The target is a GNAT family N-acetyltransferase from Erysipelothrix.

Target sequence: MKLERVVYPMIRHATLEDLNILLDLDNDIEYSEMENIIKLERVLVYENEDKLIGWLRYNMFWDHIPFLNKLYILKPYRNKGIGLELMNYWETELRAMGHYLAMTSSLAEESAQHFYRKLEYQDAGSFVLPGENLEIIFVKQLGQV

Starting antibody Fv, with VH and VL each numbered sequentially: VH: QVQLVQSGAEVKKPGSSVKVSCKASGYTLRTYRIHWVRQAPGQGLEWIGYILAFSDLEEYNQKFKDKATITADESTNTAYMELSSLRSEDTAVYYCARGAPGFGYWGQGTLVTVSS VL: DIQMTQSPSTLSASVGDRVTITCSASSSVFRFHWYQQKPGKAPKLLIYTASKLASGVPARFSGSGSGTEFTLTISSLQPDDFATYYCHQNSEDSNTFGQGTKVEVK

Co-folded model of the target and the binder:
């Protein structure tokens, strides 16, 4: 039945066909690293009628804990719940893969911290890189099977 | 073989406007940002803004927000920049450029001269 | 907005010299690039993301640095290298060029 099968019709994993457009839009990652994490299936894209609207990319803290490094929605499409859809999709996949923790971080002065707190992420520490403001580390327990 | 080919030089009077074109070939304009950069005589490079055609996303340097309007026509694979209320200080070479990596592809430049 | 300051503004050099140009950013940048421009020509990308050589650029050009301090080096200057060099940062909403460094014959 088509109703039971449609959960997140606009979200998919990026493929190497997305590499060039993602590199044009995402200015915070090394070129070779974007290719690597696409191959590892660690990049999600939000796409509507062949328009790339947003993306989520993560890597592994301590080699085994998923750590969200980027959640970005193109400016015209913000405040429409797309970020929440991407986070829900991501967390659901992480649970299916057997992960019990997810992590991220945000600058203390950025509004993004409020988004993560609403998603039940909890403060887990902080750090300061040279020349930068305080970064808050967030952790969420994804549940127990 | 990505190429960006711009329209020819323009001579304009103060108070008028000009529209510079940038025709792309070797790729589809809608998929990459097209940036506009100016260079006044004997001066350095200044970023004006960009357009990402498939999302109708435009961003401008604050200095040029009320001066420049960037548009694109996907059917002709051409980007445009219109400069309004021209003054002598707007005399410059105007370039279009494509992103990723960096600005790897540039148009040949369009000289806009504003004089009475 | 991020300020990009190049040093020196002008450099006199001879063929065969090792040439070093520096660029300082007012805050940390990640996507950092170097361009060469000759009179009457469009800029040409030399180095992207601080240290990666663009296609077709001779191996005598190299880039280094991170954060706020970046360097372009020409290991042995050739006649074709007399030009003006620009640094550039590009972020999601900002693009800033340095003021330029003219490398001229001594």
């Amino acid at each position: 039945m088509k109703l039971e099968r449609v959960v997140y019709p606009m979200i998919r994993h990026a493929t190497l066909e997305d590499l060039n457009i993602l590199l044009d839009l995402d200015n915070d990652i090394e070129y070779s690293e974007m290719e690597n994490i696409i191959k590892l299936e660690r990049v999600l894209v939000y796409e509507n009628e062949d328009k790339l609207i947003g993306w989520l990319r993560y890597n592994m803290f301590w080699d085994h804990i998923p750590f969200l490094n980027k959640l970005y929605i193109l400016k015209p499409y913000r405040n429409k719940g797309i970020g929440l859809e991407l986070m829900n999709y991501w967390e659901t996949e992480l649970r299916a893969m057997g992960h019990y923790l997810a992590m991220t971080s945000s600058l203390a002065e950025e509004s993004a911290q409020h988004f993560y707190r609403k998603l039940e992420y909890q403060d887990a520490g902080s750090f300061v890189l040279p020349g930068e403001n305080l970064e808050i580390i967030f952790v969420k327990q994804l549940g127990q099977v | 073989q990505v190429q960006l080919v711009q329209s020819g030089a323009e001579v304009k009077k103060p108070g008028s406007s000009v529209k510079v074109s940038c025709k792309a070939s070797g790729y589809t304009l809608r998929t990459y940002r097209i940036h506009w950069v100016r260079q006044a005589p004997g001066q350095g490079l200044e970023w004006i803004g960009y357009i990402l055609a498939f999302s109708d996303l435009e961003e401008y340097n604050q200095k040029f927000k009320d001066k420049a309007t960037i548009t694109a026509d996907e059917s002709t694979n051409t980007a445009y920049m219109e400069l309004s209320s021209l003054r002598s200080e707007d005399t410059a070479v105007y370039y279009c450029a494509r992103g990723a990596p960096g600005f790897g592809y540039w148009g040949q430049g369009t000289l806009v001269t504003v004089s009475s | 907005d991020i300020q990009m300051t190049q040093s020196p503004s002008t450099l006199s050099a001879s063929v065969g010299d090792r040439v070093t140009i520096t660029c300082s950013a007012s805050s940390s940048v990640f996507r950092f690039h170097w361009y060469q421009q000759k009179p009457g020509k469009a800029p040409k990308l030399l180095i992207y993301t601080a240290s990666k050589l663009a296609s077709g650029v001779p191996a005598r050009f190299s880039g280094s640095g991170s954060g706020t301090e970046f360097t372009l080096t020409i290991s042995s200057l050739q006649p074709d290298d007399f030009a003006t060099y620009y640094c550039h940062q590009n972020s999601e909403d900002s693009n800033t060029f340095g003021q330029g460094t003219k490398v001229e014959v001594k």

All structures and binding effects here are predictions from computer-built interfaces, not measurements.

VL Asn90 only grazes target Asn27. What does VL Asn90→Asp do?

Result: The predicted effect is strongly negative, and no reliable binding pose emerges. So slight a contact does not explain the loss, though added negative charge may be unwelcome near target Asp26 and Asp28. The starting design remains the parent sequence.

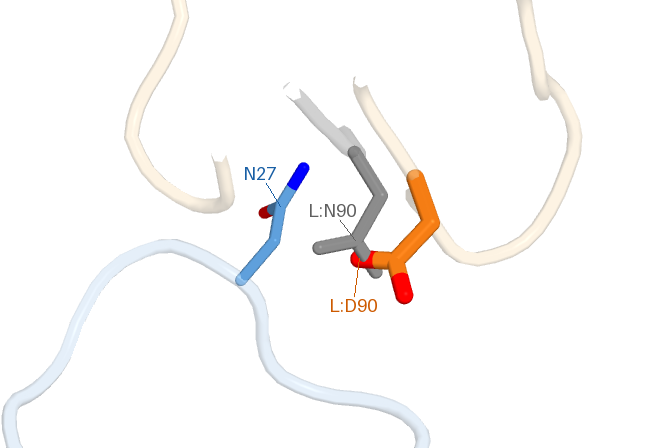
VL Asn90→Asp beside target Asn27, with the old side chain gray, the new one orange and the target blue. The close-ups each come from a single predicted structure, whose polar contacts are dashed; the text goes by what most predictions agree on, which may be fewer bonds.

VL Asp93 forms a salt bridge with target Lys75. How does VL Asp93→Gly fare?

Result: It is predicted to impair binding severely and is dropped. The antibody cannot be placed with confidence, perhaps because glycine both removes the charge pair and loosens the loop.

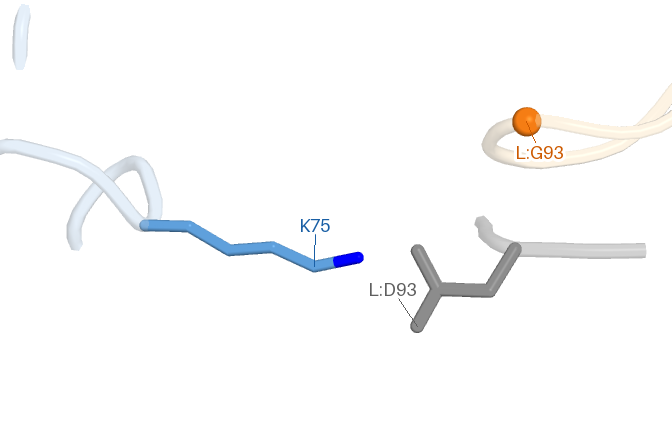
VL Asp93→Gly with target Lys75.

VL Glu92 pairs with target Lys70 and rests against Tyr72, but also lies near the like-charged Asp28. What follows from VL Glu92→Leu?

Result: The mutation is expected to reduce affinity and is not kept. Its pose is uncertain, but the salt bridge may be worth more than any relief from repulsion.

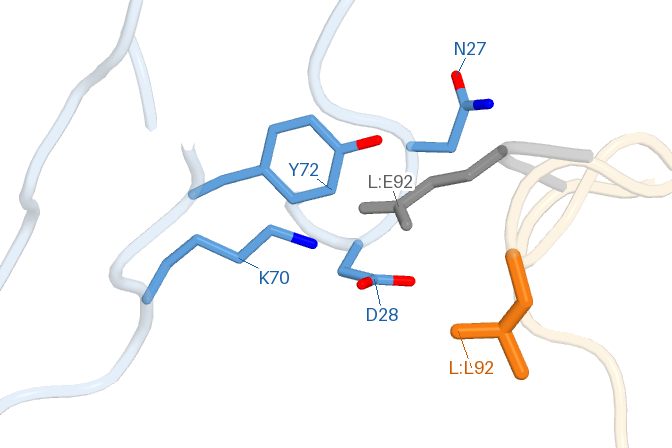
VL Glu92→Leu laid onto the parent's pose, with target Asn27, Asp28, Lys70 and Tyr72.

VH Phe54 lies against target Lys51 and Leu52. VL Arg31 touches target Asn27 and hydrogen-bonds to Tyr31 and the backbone of Asp26 and Ile29. What if VH Phe54→Arg and VL Arg31→Lys come together?

Result: The pair is predicted to improve binding, and this variant becomes the parent sequence. VH Arg54, although near target Arg12, forms salt bridges with Glu47 and Asp50, bonds to the Asp50 backbone and touches Ile21 and Leu52. VH Arg30 also gains a bridge to target Asp50. Of the old hydrogen bonds, VL Lys31 keeps only that to target Asp26. Better charge matching is a plausible cause, but neither mutation can be credited alone.

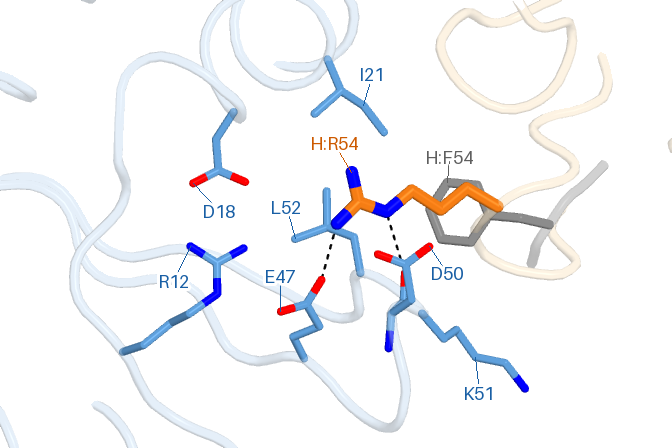
VH Phe54→Arg with target Arg12, Glu47, Asp50, Lys51 and Leu52.

VH Arg30 now pairs with target Asp50, and VH Arg54 with target Glu47 and Asp50. What is the effect of VH Arg30→Lys plus VH Arg54→Ser?

Result: Expected affinity falls sharply, with no dependable pose, so both arginines stay. Serine probably forfeits the salt bridges, though the lysine may share the blame.

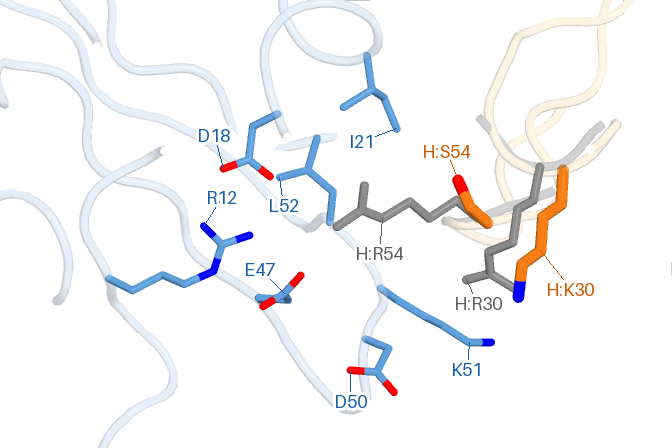
VH Arg30→Lys and Arg54→Ser near target Glu47 and Asp50.

VH Gly99, in CDR-H3, barely reaches target Asp24. How does VH Gly99→Ala compare?

Result: The predicted effect is neutral, and glycine stays. Alanine is just as marginal a contact. VL Lys31 gains bonds to the backbone of target Leu23 and Asp24, possibly offsetting contacts lost by VH Tyr32, Arg33 and Pro101.

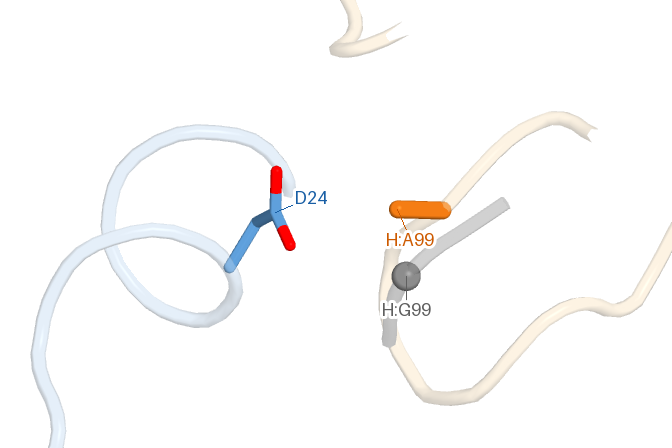
VH Gly99→Ala with target Asp24.

VH Tyr32, in CDR-H1, hydrogen-bonds to target Asn20 and lies against it and Asp24. What happens with VH Tyr32→Leu?

Result: The mutation is expected to enhance affinity and joins the parent sequence. Leucine gives up the hydrogen bond but touches target Ile21 as well as Asn20 and Asp24, suggesting that nonpolar fit matters more here.

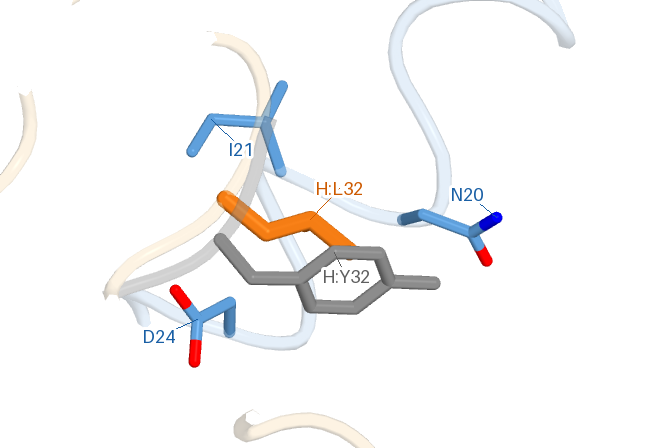
VH Tyr32→Leu with target Asn20, Ile21 and Asp24.

VH Arg54, in CDR-H2, still bridges to target Glu47 and Asp50 while sitting near Arg12. What does VH Arg54→Asn bring?

Result: A large loss of binding is predicted, so arginine is retained. Asparagine touches only target Lys51, and the bridge from VH Arg30 to target Asp50 disappears too. This acidic patch seems to call for a long, positive side chain.

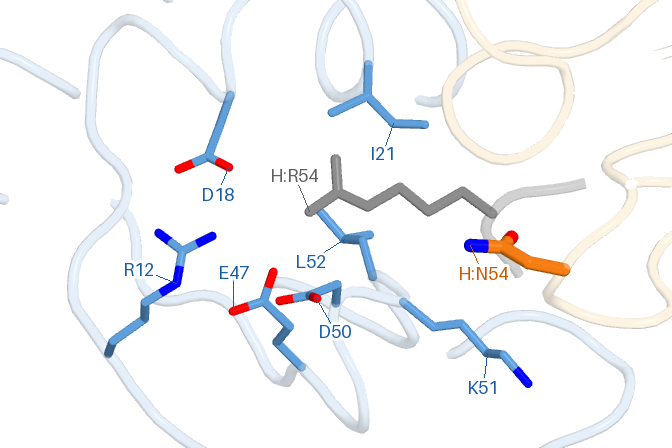
VH Arg54→Asn with target Glu47, Asp50 and Lys51.

VH Ala100, in CDR-H3, sits against target Asp24. How does the interface respond to VH Ala100→Pro?

Result: The predicted effect is positive, and proline enters the parent sequence. It contacts target Asn20, Leu23, Asp24 and Tyr31. The ring probably fills the space better and may steady the loop.

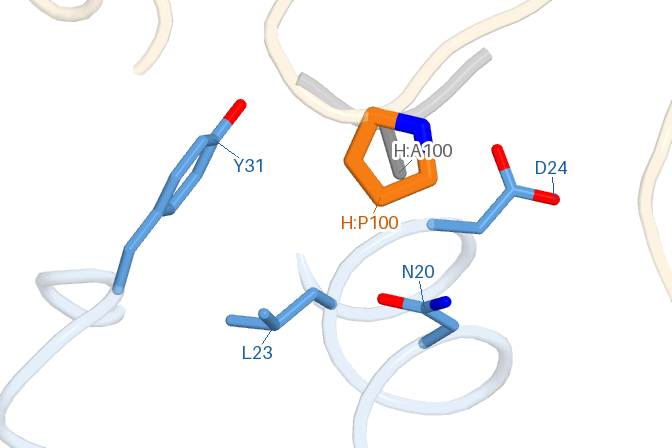
VH Ala100→Pro with target Asn20, Leu23, Asp24 and Tyr31.

VL Ser91 hydrogen-bonds through its backbone to target Asn27. What comes of VL Ser91→Thr?

Result: Predicted binding is about the same, and serine stays. The bond persists, presumably because it does not depend on the side chain. Elsewhere, VL Ser28 loses a hydrogen bond to target Glu132.

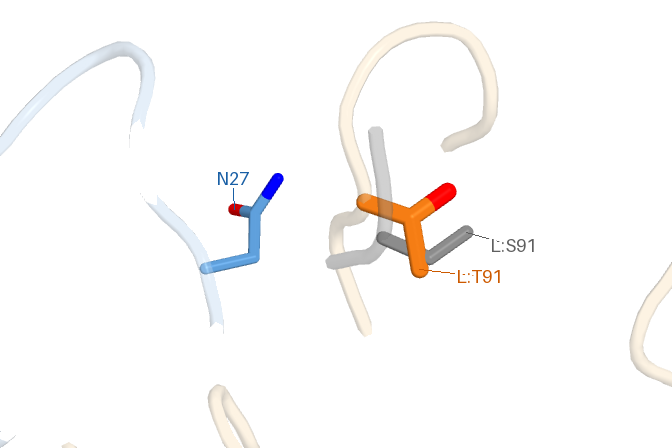
VL Ser91→Thr with target Asn27.

In the parent sequence, VL Ser28 of CDR-L1 has that bond to target Glu132. What about VL Ser28→Ala?

Result: Expected affinity hardly moves, and the mutation is not adopted. Alanine only brushes target Glu132, so the bond appears dispensable.

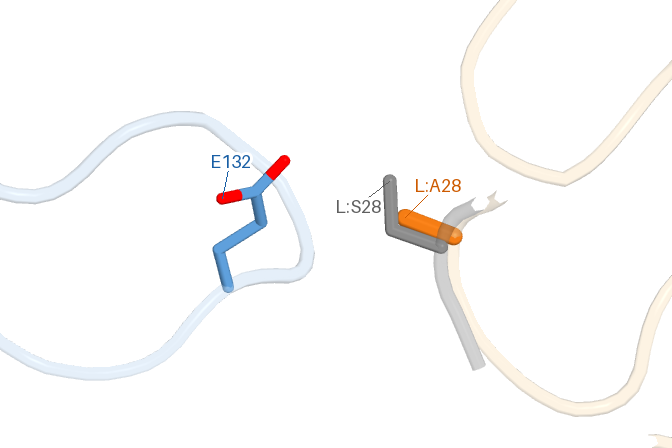
VL Ser28→Ala with target Glu132.

VL Lys31 bonds to the backbone of target Asp26 and leans on Asn27 and Tyr31. Where does VL Lys31→Ser lead?

Result: No clear change in binding is predicted, and lysine remains. Serine touches only target Asn27, while VH Pro100, Pro101 and Gly102 lose their contacts with target Tyr31. The contacts do not explain why this costs so little.

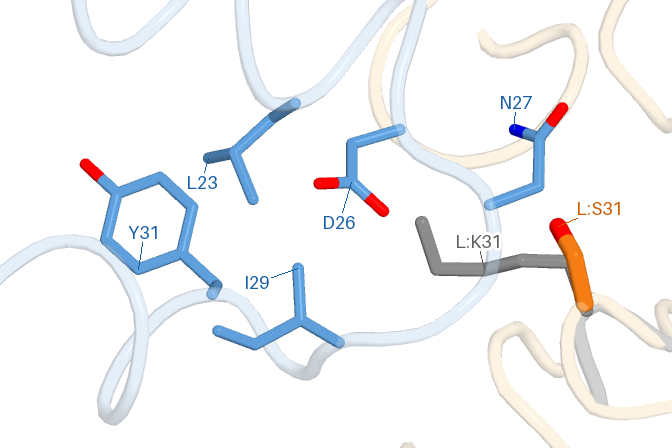
VL Lys31→Ser with target Asp26, Asn27 and Tyr31.

VH Arg33, in CDR-H1, meets target Asp24 through a salt bridge and hydrogen bonds, and also touches Leu25. How does VH Arg33→Asn perform?

Result: It is predicted to impair binding greatly and is discarded. Asparagine still hydrogen-bonds to target Asp24, but the salt bridge and the Leu25 contact vanish. VH Leu32, VH Pro100 and VL Ser28 lose contacts as well. Arginine's charge and reach probably both matter.

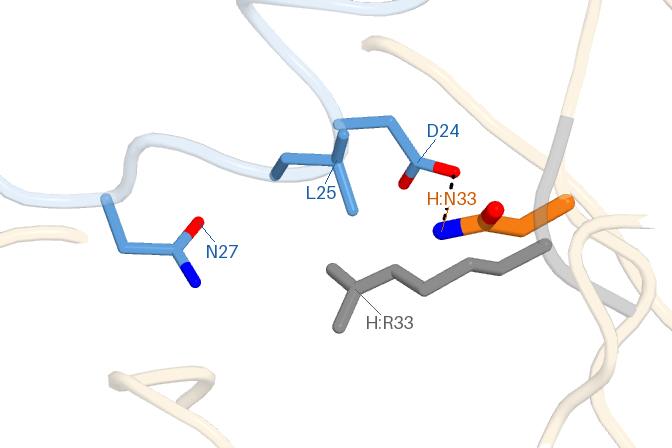
VH Arg33→Asn with target Asp24, Leu25 and Asn27.

VL Tyr48, a framework residue, rests on target Tyr31. What does VL Tyr48→Asp do to binding?

Result: The predicted effect is neutral, leaving the parent sequence as it is. Aspartate makes no lasting target contact, and VH Leu32, Pro100 and Pro101 lose some packing. A new bond from VL Lys31 to the backbone of target Ile29 may partly compensate.

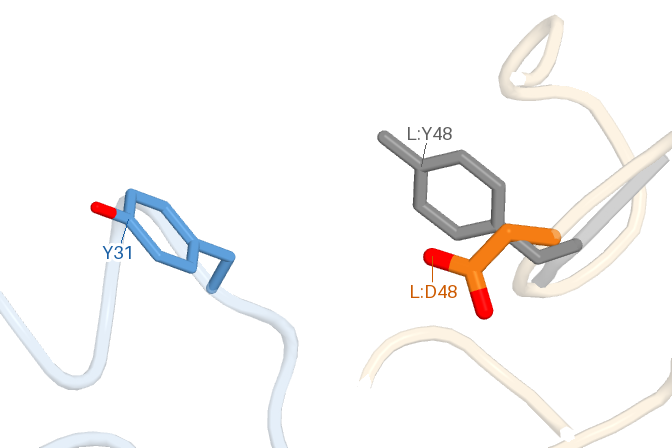
VL Tyr48→Asp with target Tyr31.

VL Asp93, in CDR-L3, lies against target Lys75 and pairs with its charge. How does VL Asp93→Glu turn out?

Result: Affinity is expected to stay about level, and aspartate is kept. Glutamate bridges to target Arg78 instead. Taken with the glycine variant, this suggests that an acid is useful here and that either basic partner can serve.

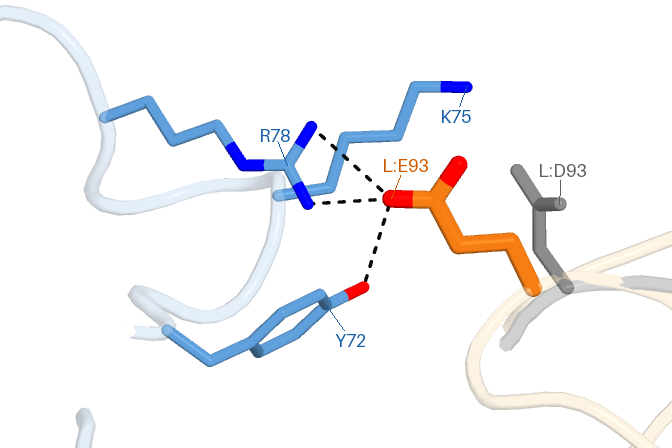
VL Asp93→Glu with target Tyr72, Lys75 and Arg78.

The best design overall carries VH Tyr32→Leu, VH Phe54→Arg, VH Ala100→Pro and VL Arg31→Lys. It has a confidently modelled interface and is predicted to bind far better than the start.

Final sequence: VH: QVQLVQSGAEVKKPGSSVKVSCKASGYTLRTLRIHWVRQAPGQGLEWIGYILARSDLEEYNQKFKDKATITADESTNTAYMELSSLRSEDTAVYYCARGPPGFGYWGQGTLVTVSS VL: DIQMTQSPSTLSASVGDRVTITCSASSSVFKFHWYQQKPGKAPKLLIYTASKLASGVPARFSGSGSGTEFTLTISSLQPDDFATYYCHQNSEDSNTFGQGTKVEVK

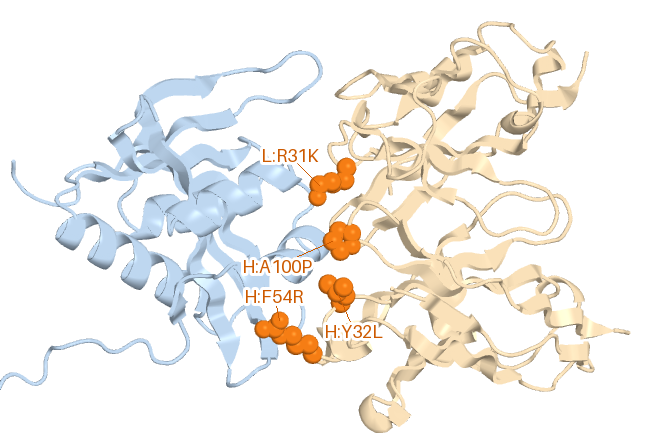
The final complex, with the target pale blue, the antibody pale orange and the mutated side chains as orange spheres.

Against this target, the predictions favor matched charges together with snug nonpolar packing. Arginine suits VH 33, facing target Asp24, and VH 54, facing target Glu47 and Asp50. Acids suit VL 92 and 93, opposite target Lys70 and Lys75 or Arg78. Leucine at VH 32 and proline at VH 100 fit against the target helix around Asn20 to Asp24.

VH 99 and VL 28, 31, 48 and 91 tolerate the single mutations tried, without predicted gain. The changes to avoid are short neutral residues at VH 33 or 54, loss of the acid at VL 92 or 93, and aspartate in place of VL Asn90.